Side-chain substitutions in a nanobody directed at a Paenibacillus BC1872 family protein

The target was a BC1872 family protein from Paenibacillus, or possibly one domain of it: MTQTALTREQVLAMEPGNKLNAWVAWKVMGYSATDTSFNPHKGELYIRKLVKNASLGKLPNGVAIVEFAYMEMLPEFSENITAAWEVFTHFDMPLVQKMFDRDDRDYYICEIGPYRARGATAPEAICKAALLAVLDI

The starting nanobody, numbered sequentially along its chain, was: QVQLQESGGGLVQPGGSLRLSCAASGTTISDNNMGWYRQAPGKERELVASIFFFGGTKYAESVEGRFTISRDNVKNTLYLQMNSLKPEDTAMYYCRDEFTESWGQGTQVTVSS

Computed backbone of the complex, before any changes:
Amino acid sequence: MTQTALTREQVLAMEPGNKLNAWVAWKVMGYSATDTSFNPHKGELYIRKLVKNASLGKLPNGVAIVEFAYMEMLPEFSENITAAWEVFTHFDMPLVQKMFDRDDRDYYICEIGPYRARGATAPEAICKAALLAVLDI
Amino acid sequence: QVQLQESGGGLVQPGGSLRLSCAASGTTISDNNMGWYRQAPGKERELVASIFFFGGTKYAESVEGRFTISRDNVKNTLYLQMNSLKPEDTAMYYCRDEFTESWGQGTQVTVSS
């Protein structure tokens, strides 16, 4: 019933996708959770960005634009290696390795300080390790 | 055709507890960000607690540690567990579906000695 804290078990059990991406966005990459928007009809996750600057230009009627909001798709941190790399390089001296297990398929391990996570892909391992590290779990 | 119906309000003494419910139809609350708001007489409606589609939660400073937002995806129902209630928590409480911007009718919570 109550849900305010994310446990280690919950992090490790998450599938790559919108929920894991939203957690990473909020807890690791500094996005505001209130600015995230999930469109269930399209299955798409968006983030509202706000730019506040007196140099944003003017409307056609000459009125200055002092702030501007727009929507963009949230990076697919747990599914796309380019996006995951932004998460990876957020940390000092992270390590990700491809591993071979003769009884199992290849997998990846990401280590960030004392925190480590396994994933079927590098983006998954990176996102999970990052969450464990930031949440200290 | 989103409908939200709050219940569980009432009269309670300081230090008491209540659990508010918000039964939803026409929307799937686990897909949307949801919120509880309150409005005291003569004041503007204010956000009390949020639960995001991915499971994260956020609370107003005045209620953090005392209130807990949650949901039951099977029943499609949003909850607000309110503990250690104070007279200043007296207000009409509303649930809101942040995606559709739909409001419930509200349920009154009155905390008096």

All structures and effects on binding described here were inferred by computation, and none was measured.

The substitution F52W, in CDR2 of the nanobody, was predicted to diminish binding. F52 had rested against A33 and T34 in a helical stretch of the target, whereas the variant could not be placed with confidence. The larger indole may not have suited the surroundings in this sequence, and the starting nanobody remained the working design.

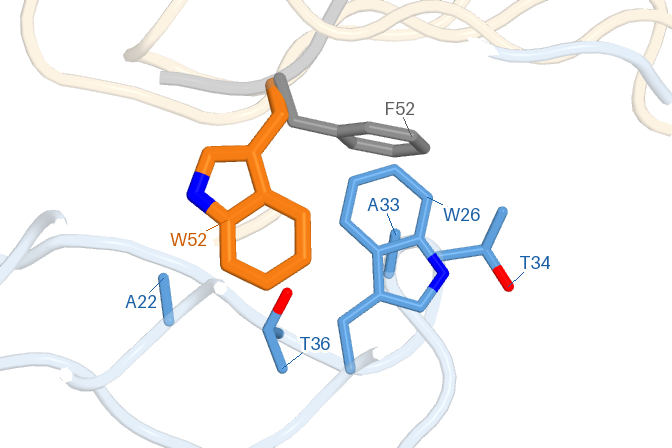
F52W beside target A22, W26, A33, T34 and T36, with the old side chain in gray, the new one in orange and target residues in blue. Dashes in these pictures mark polar contacts in a single prediction; the discussion ignores those that don't recur across predictions.

F52V was expected to hurt as well. No reliable binding mode emerged, perhaps because the short, branched valine could not cover target A33 and T34 as the phenyl ring had.

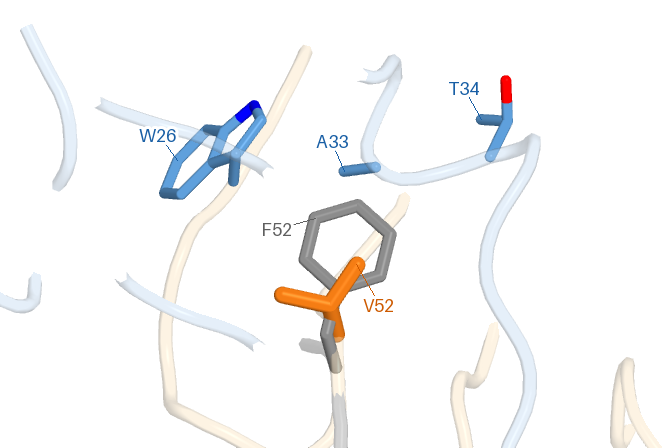
F52V with target W26, A33 and T34.

With F52Y, affinity was again expected to fall. Tyrosine kept the ring that had lain on target A33 and T34 and added only a hydroxyl, yet the model no longer settled on a position for the nanobody. A polar ring tip may have been unwelcome there, and F52 was retained.

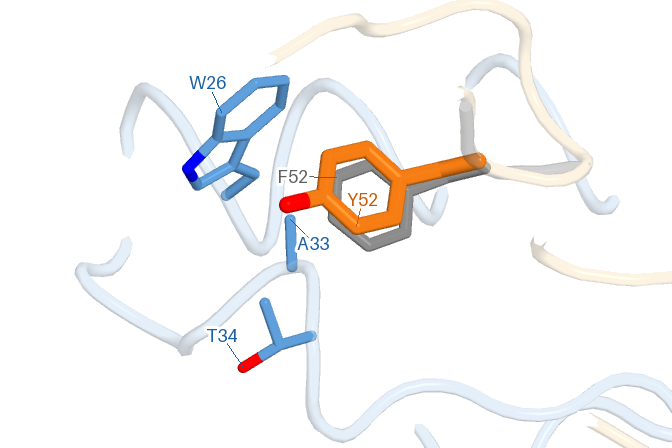
F52Y near target W26, A33 and T34.

Further along CDR2, F54Y was predicted to diminish binding. F54 had nestled among the target's helical residues K19, A22, W23 and W26, with its backbone hydrogen-bonded to W23. The variant's placement was uncertain. Two tryptophans, an alanine and the hydrocarbon stem of a lysine make a largely nonpolar site, where a hydroxyl could have lost its water without finding a partner.

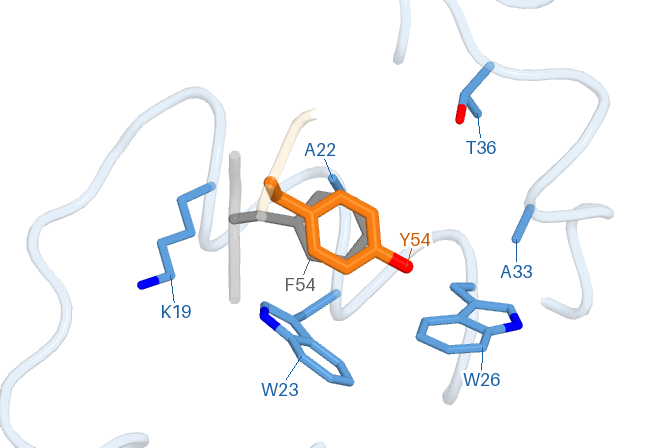
F54Y among target K19, A22, W23 and W26.

Together, N32Y in CDR1 and Y59H in CDR2 were predicted to boost binding. N32 had only grazed target P40, while Y32 packed against it, consistent with the tendency of aromatic rings to stack on proline. H59 brushed target T2, where Y59 had made no lasting contact, and nanobody F99 lost its packing on target P40 and H41. Better coverage of the proline was a plausible source of the gain, although neither substitution was tested alone. Both entered the working design.

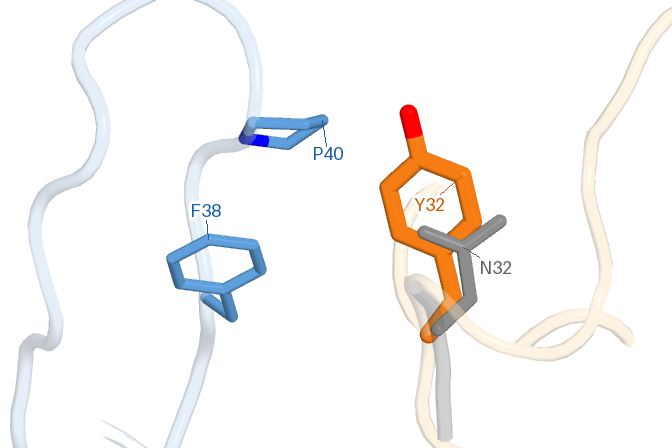
N32Y beside target F38 and P40.

On this new background, F52W was expected to reduce affinity sharply. The phenylalanine's contacts with target A33 and T34 once more gave way to an unresolved binding mode. Tryptophan was apparently not accommodated with these neighbors either, and it was not adopted.

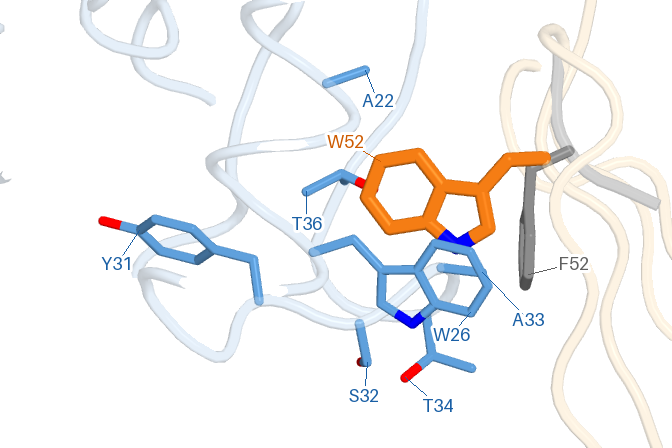
F52W with target A22, W26, A33, T34 and T36.

The pair Y32N and G56A was expected to hurt. The reversion removed the ring from target P40, while the CDR2 substitution added a methyl group where glycine had lightly touched target T4, W23 and W26. No dependable complex was obtained. Lost packing, crowding or a less flexible loop could each have contributed, and both substitutions were dropped.

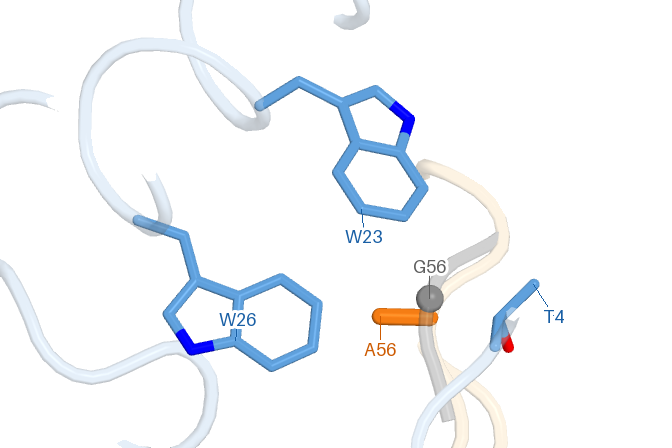
G56A near target T4, W23 and W26.

In CDR3, F99L was predicted to diminish binding greatly. F99 had made only glancing contact with S37 and F38 on a target strand, so its contacts did not explain why the leucine variant lacked a credible placement. The working design was unchanged.

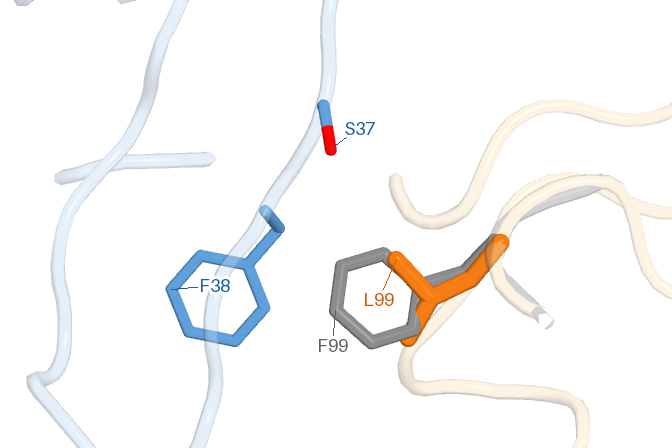
F99L beside target S37 and F38, with the variant laid onto the earlier design's pose.

A variant combining D31E, N33I, H59L and F99D was expected to lose much of its affinity. In CDR1, D31 had packed on target P40 and N33 had hydrogen-bonded to the backbone of target T36, while H59 and F99 had been marginal contacts. Isoleucine has no side-chain group for such a bond, and aspartate put a charge in place of a hydrophobic ring. With the complex unresolved, the loss could not be assigned to any one substitution, and all were discarded.

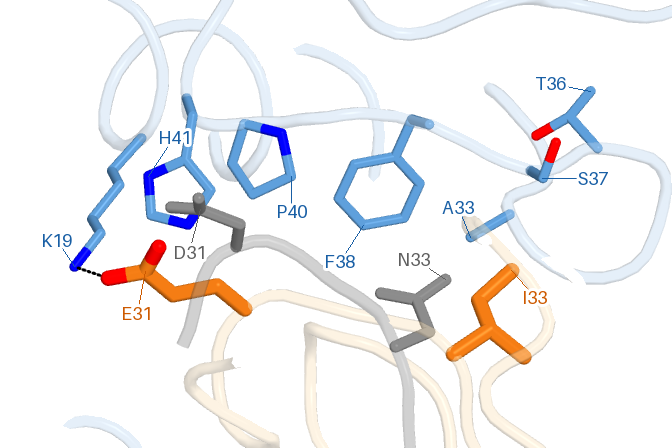
N33I and D31E with target A33, T36, S37, F38 and P40.

Y32M with F52L was likewise predicted to diminish binding by a wide margin. Aliphatic side chains replaced the rings that had covered target P40 and the A33–T34 patch, and the variant found no well-defined position. Hydrophobic character alone seemed insufficient for at least one of the two sites, so the working design kept both rings.

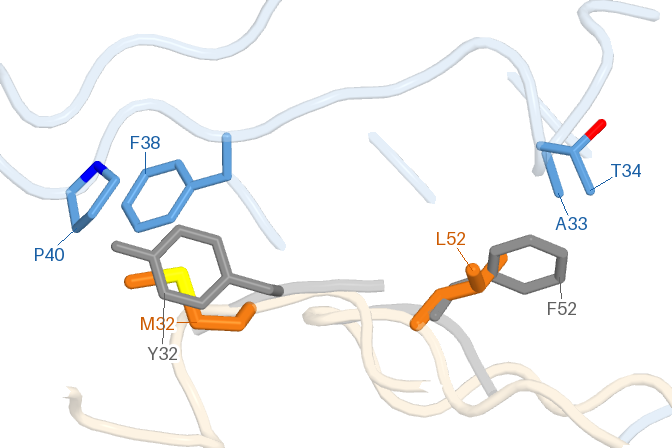
F52L and Y32M near target A33, T34, F38 and P40.

The CDR2 charge reversal K58E was expected to enhance affinity. K58 had made no persistent contact, but E58 lay against target W26. A glutamate can rest its methylene groups on an indole and accept a hydrogen bond from the ring NH, which lysine cannot accept, and this may have favored the approach. E58 was carried forward.

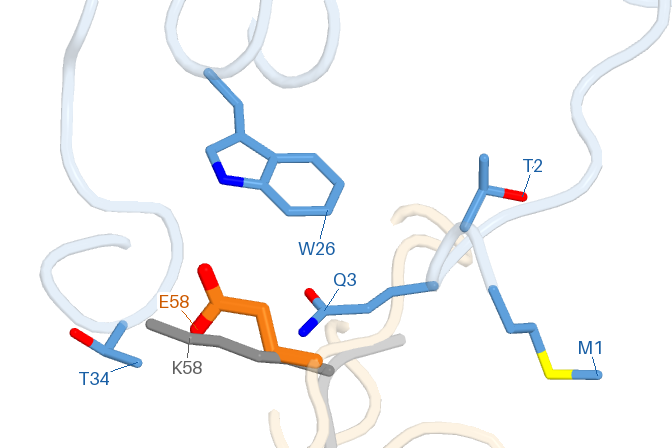
K58E with target M1, T2, Q3, W26 and T34.

Introduced together, Y32I, F52W, H59I and F99L were predicted to boost binding. The nanobody shifted on the target. Whereas F52 had by now been touching target W26, A33 and T34, W52 spread across A22, W26, S32, A33 and T36. I32 preserved the packing on target P40, L99 exchanged faint contacts with target S37 and F38 for packing on N39, and position 59 had no stable contact before or after. Nanobody N33 gained packing and a backbone hydrogen bond at target A33, and framework residue L47 reached target T34. In return, F53 left target L45, and F54 lost its contact with target A33 and its backbone bond to W23.

All four substitutions joined the working design. F52W and F99L had each been unfavorable alone, so their effects evidently depended on context. E58, the accompanying substitutions or the shifted pose may have allowed the indole to fit, although this variant could not distinguish among them.

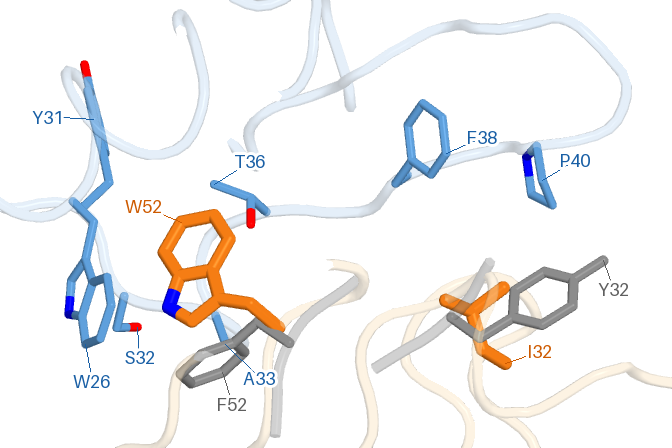
F52W and Y32I with target W26, S32, A33, T36, F38 and P40.

The combination of D31Y, N33D, W52F and E101G was expected to hurt badly. Y31 packed on target P40 much as D31 had, but D33 scarcely touched target T36, where N33 had bonded to its side chain and to the backbones of A33 and T36. Aspartate lacks the amide hydrogens that asparagine can donate, which may explain that loss. F52 covered only target A33 and T34, and G101 in CDR3 gave up a salt bridge with target R48.

The pose also moved. Nanobody L47 passed from target T34 to M1, I32 left P40, and E58 lost a hydrogen bond to W26. F53 and F54 recovered their interactions with target L45 and W23, respectively, but this did not appear to compensate. None of the substitutions was kept, and their separate costs were unknown.

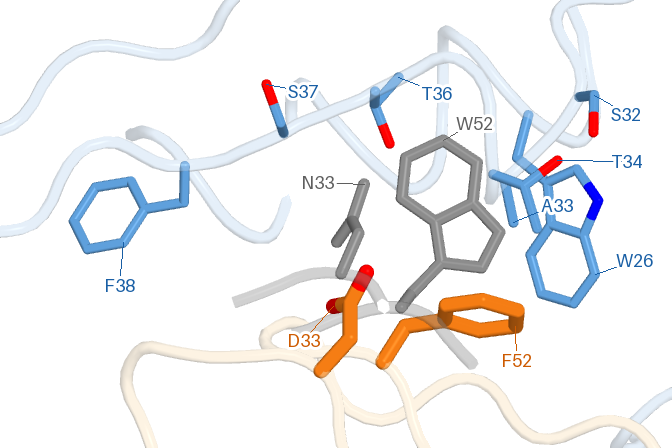
W52F and N33D with target W26, S32, A33, T34 and T36.

E98Y, in CDR3, was expected to help. Both residues packed on target T34 and formed a backbone hydrogen bond with target S37, so the local contacts did not account for the gain. A neutral ring may have suited the threonine's methyl group better than a carboxylate did, and nanobody F53 also regained its packing on target L45. Y98 became part of the working design.

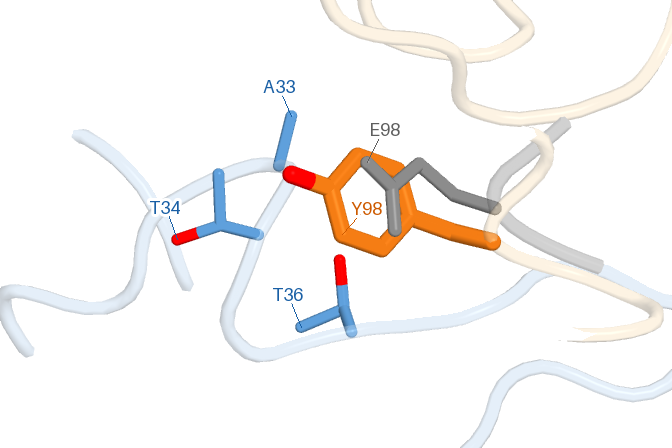
E98Y beside target A33, T34 and T36.

On its own, the reversion W52F was predicted to diminish binding markedly. The smaller ring kept target W26 and A33 and picked up T34, but no longer reached A22, S32 or T36. As the nanobody shifted, I32 left target P40, F53 left N18, and L47 moved from T34 to M1. New contacts of F54 with target A33 and of the T57 backbone with that of target T4 did not make up the difference. This isolated substitution suggested that the indole now helped to seat the whole interface, and W52 stayed.

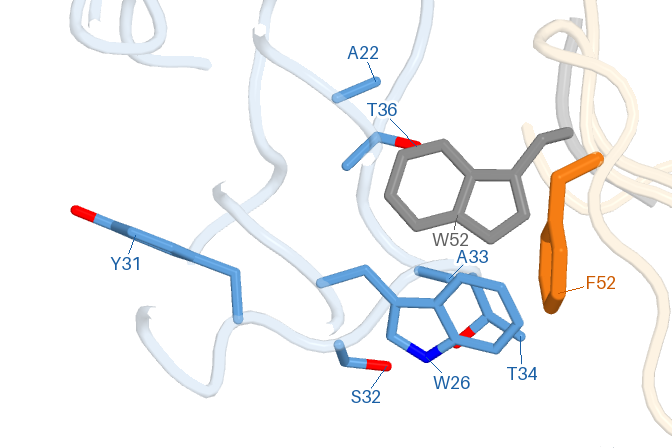
W52F with target A22, W26, S32, A33, T34 and T36.

W52Y, too, was expected to reduce affinity substantially. Tyrosine touched target W26, A33 and T34, as phenylalanine had, and nanobody I32, L47 and F53 again lost target P40, T34 and N18, respectively. A hydroxyl apparently could not replace the breadth of a fused ring system, so the working design retained tryptophan.

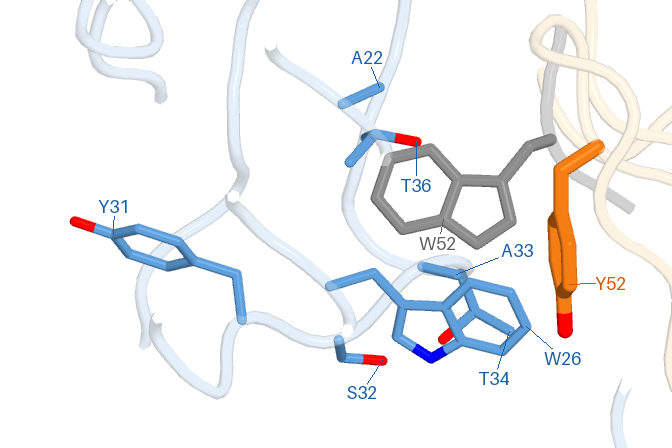
W52Y with target A22, W26, S32, A33, T34 and T36.

For F54D, binding was predicted to diminish steeply. The ring that had packed among target K19, A22, W23 and W26 became a short, charged side chain, and the complex could no longer be modelled convincingly. Any attraction to K19 was probably outweighed by lost nonpolar contact and the cost of burying a carboxylate. As with F54Y, a polar group seemed ill suited to this site, and F54 was kept.

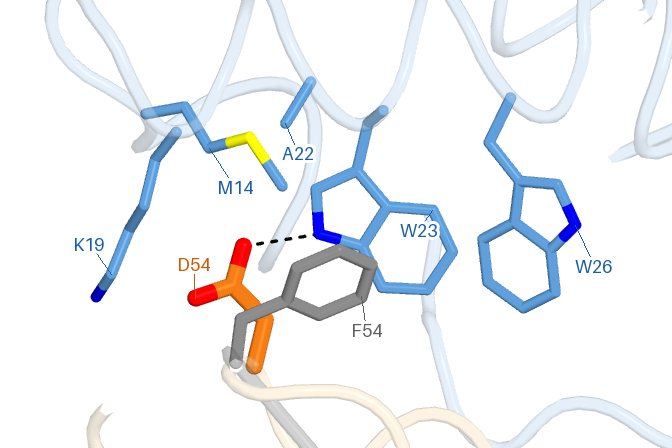
F54D among target K19, A22, W23 and W26.

The best design overall carried N32I, F52W, K58E, Y59I, E98Y and F99L. Its interface was modelled with confidence, and it was predicted to bind far better than the starting nanobody. Its sequence was: QVQLQESGGGLVQPGGSLRLSCAASGTTISDINMGWYRQAPGKERELVASIWFFGGTEIAESVEGRFTISRDNVKNTLYLQMNSLKPEDTAMYYCRDYLTESWGQGTQVTVSS

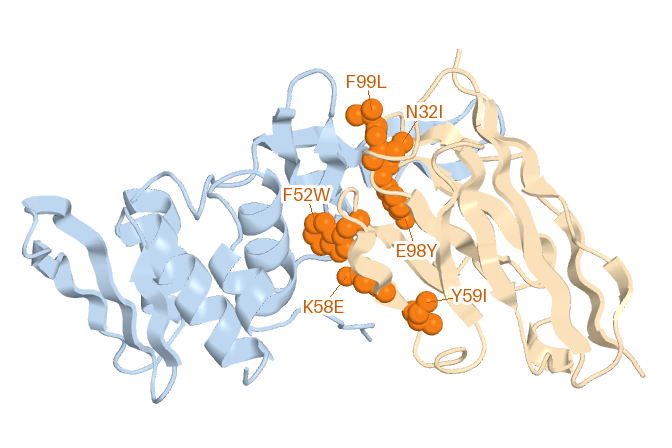
The whole final complex, with the target in pale blue, the nanobody in pale orange and side chains that differ from the start as orange spheres.

Taken together, the predictions favored an aromatic CDR2 set against the target's helices. Position 54 called for phenylalanine among target K19, A22, W23 and W26, with tyrosine and aspartate both disfavored. Position 52 called for tryptophan spanning target A22, W26, S32, A33 and T36, but only in the later sequence context, since phenylalanine had been preferred earlier. F53 lay on target N18, A22, F38 and L45, although no alternative was tested. Beside this core, glutamate was favored over lysine at position 58, where it hydrogen-bonded to target W26 and the backbone of A33.

At the margins, the favored designs placed tyrosine or isoleucine at position 32 on target P40, tyrosine at 98 on target T34 and, in the shifted pose, leucine at 99 on target N39. They also kept the hydrogen bonds of N33 to target A33 and T36 and the salt bridge of E101 with target R48, though neither residue was changed alone. Nanobody R96 remained near the like charge of R48, a possible liability that went untested. Above all, the predictions argued against polar groups at position 54, smaller side chains at position 52, and assuming that a substitution would behave the same way once its neighbors had changed.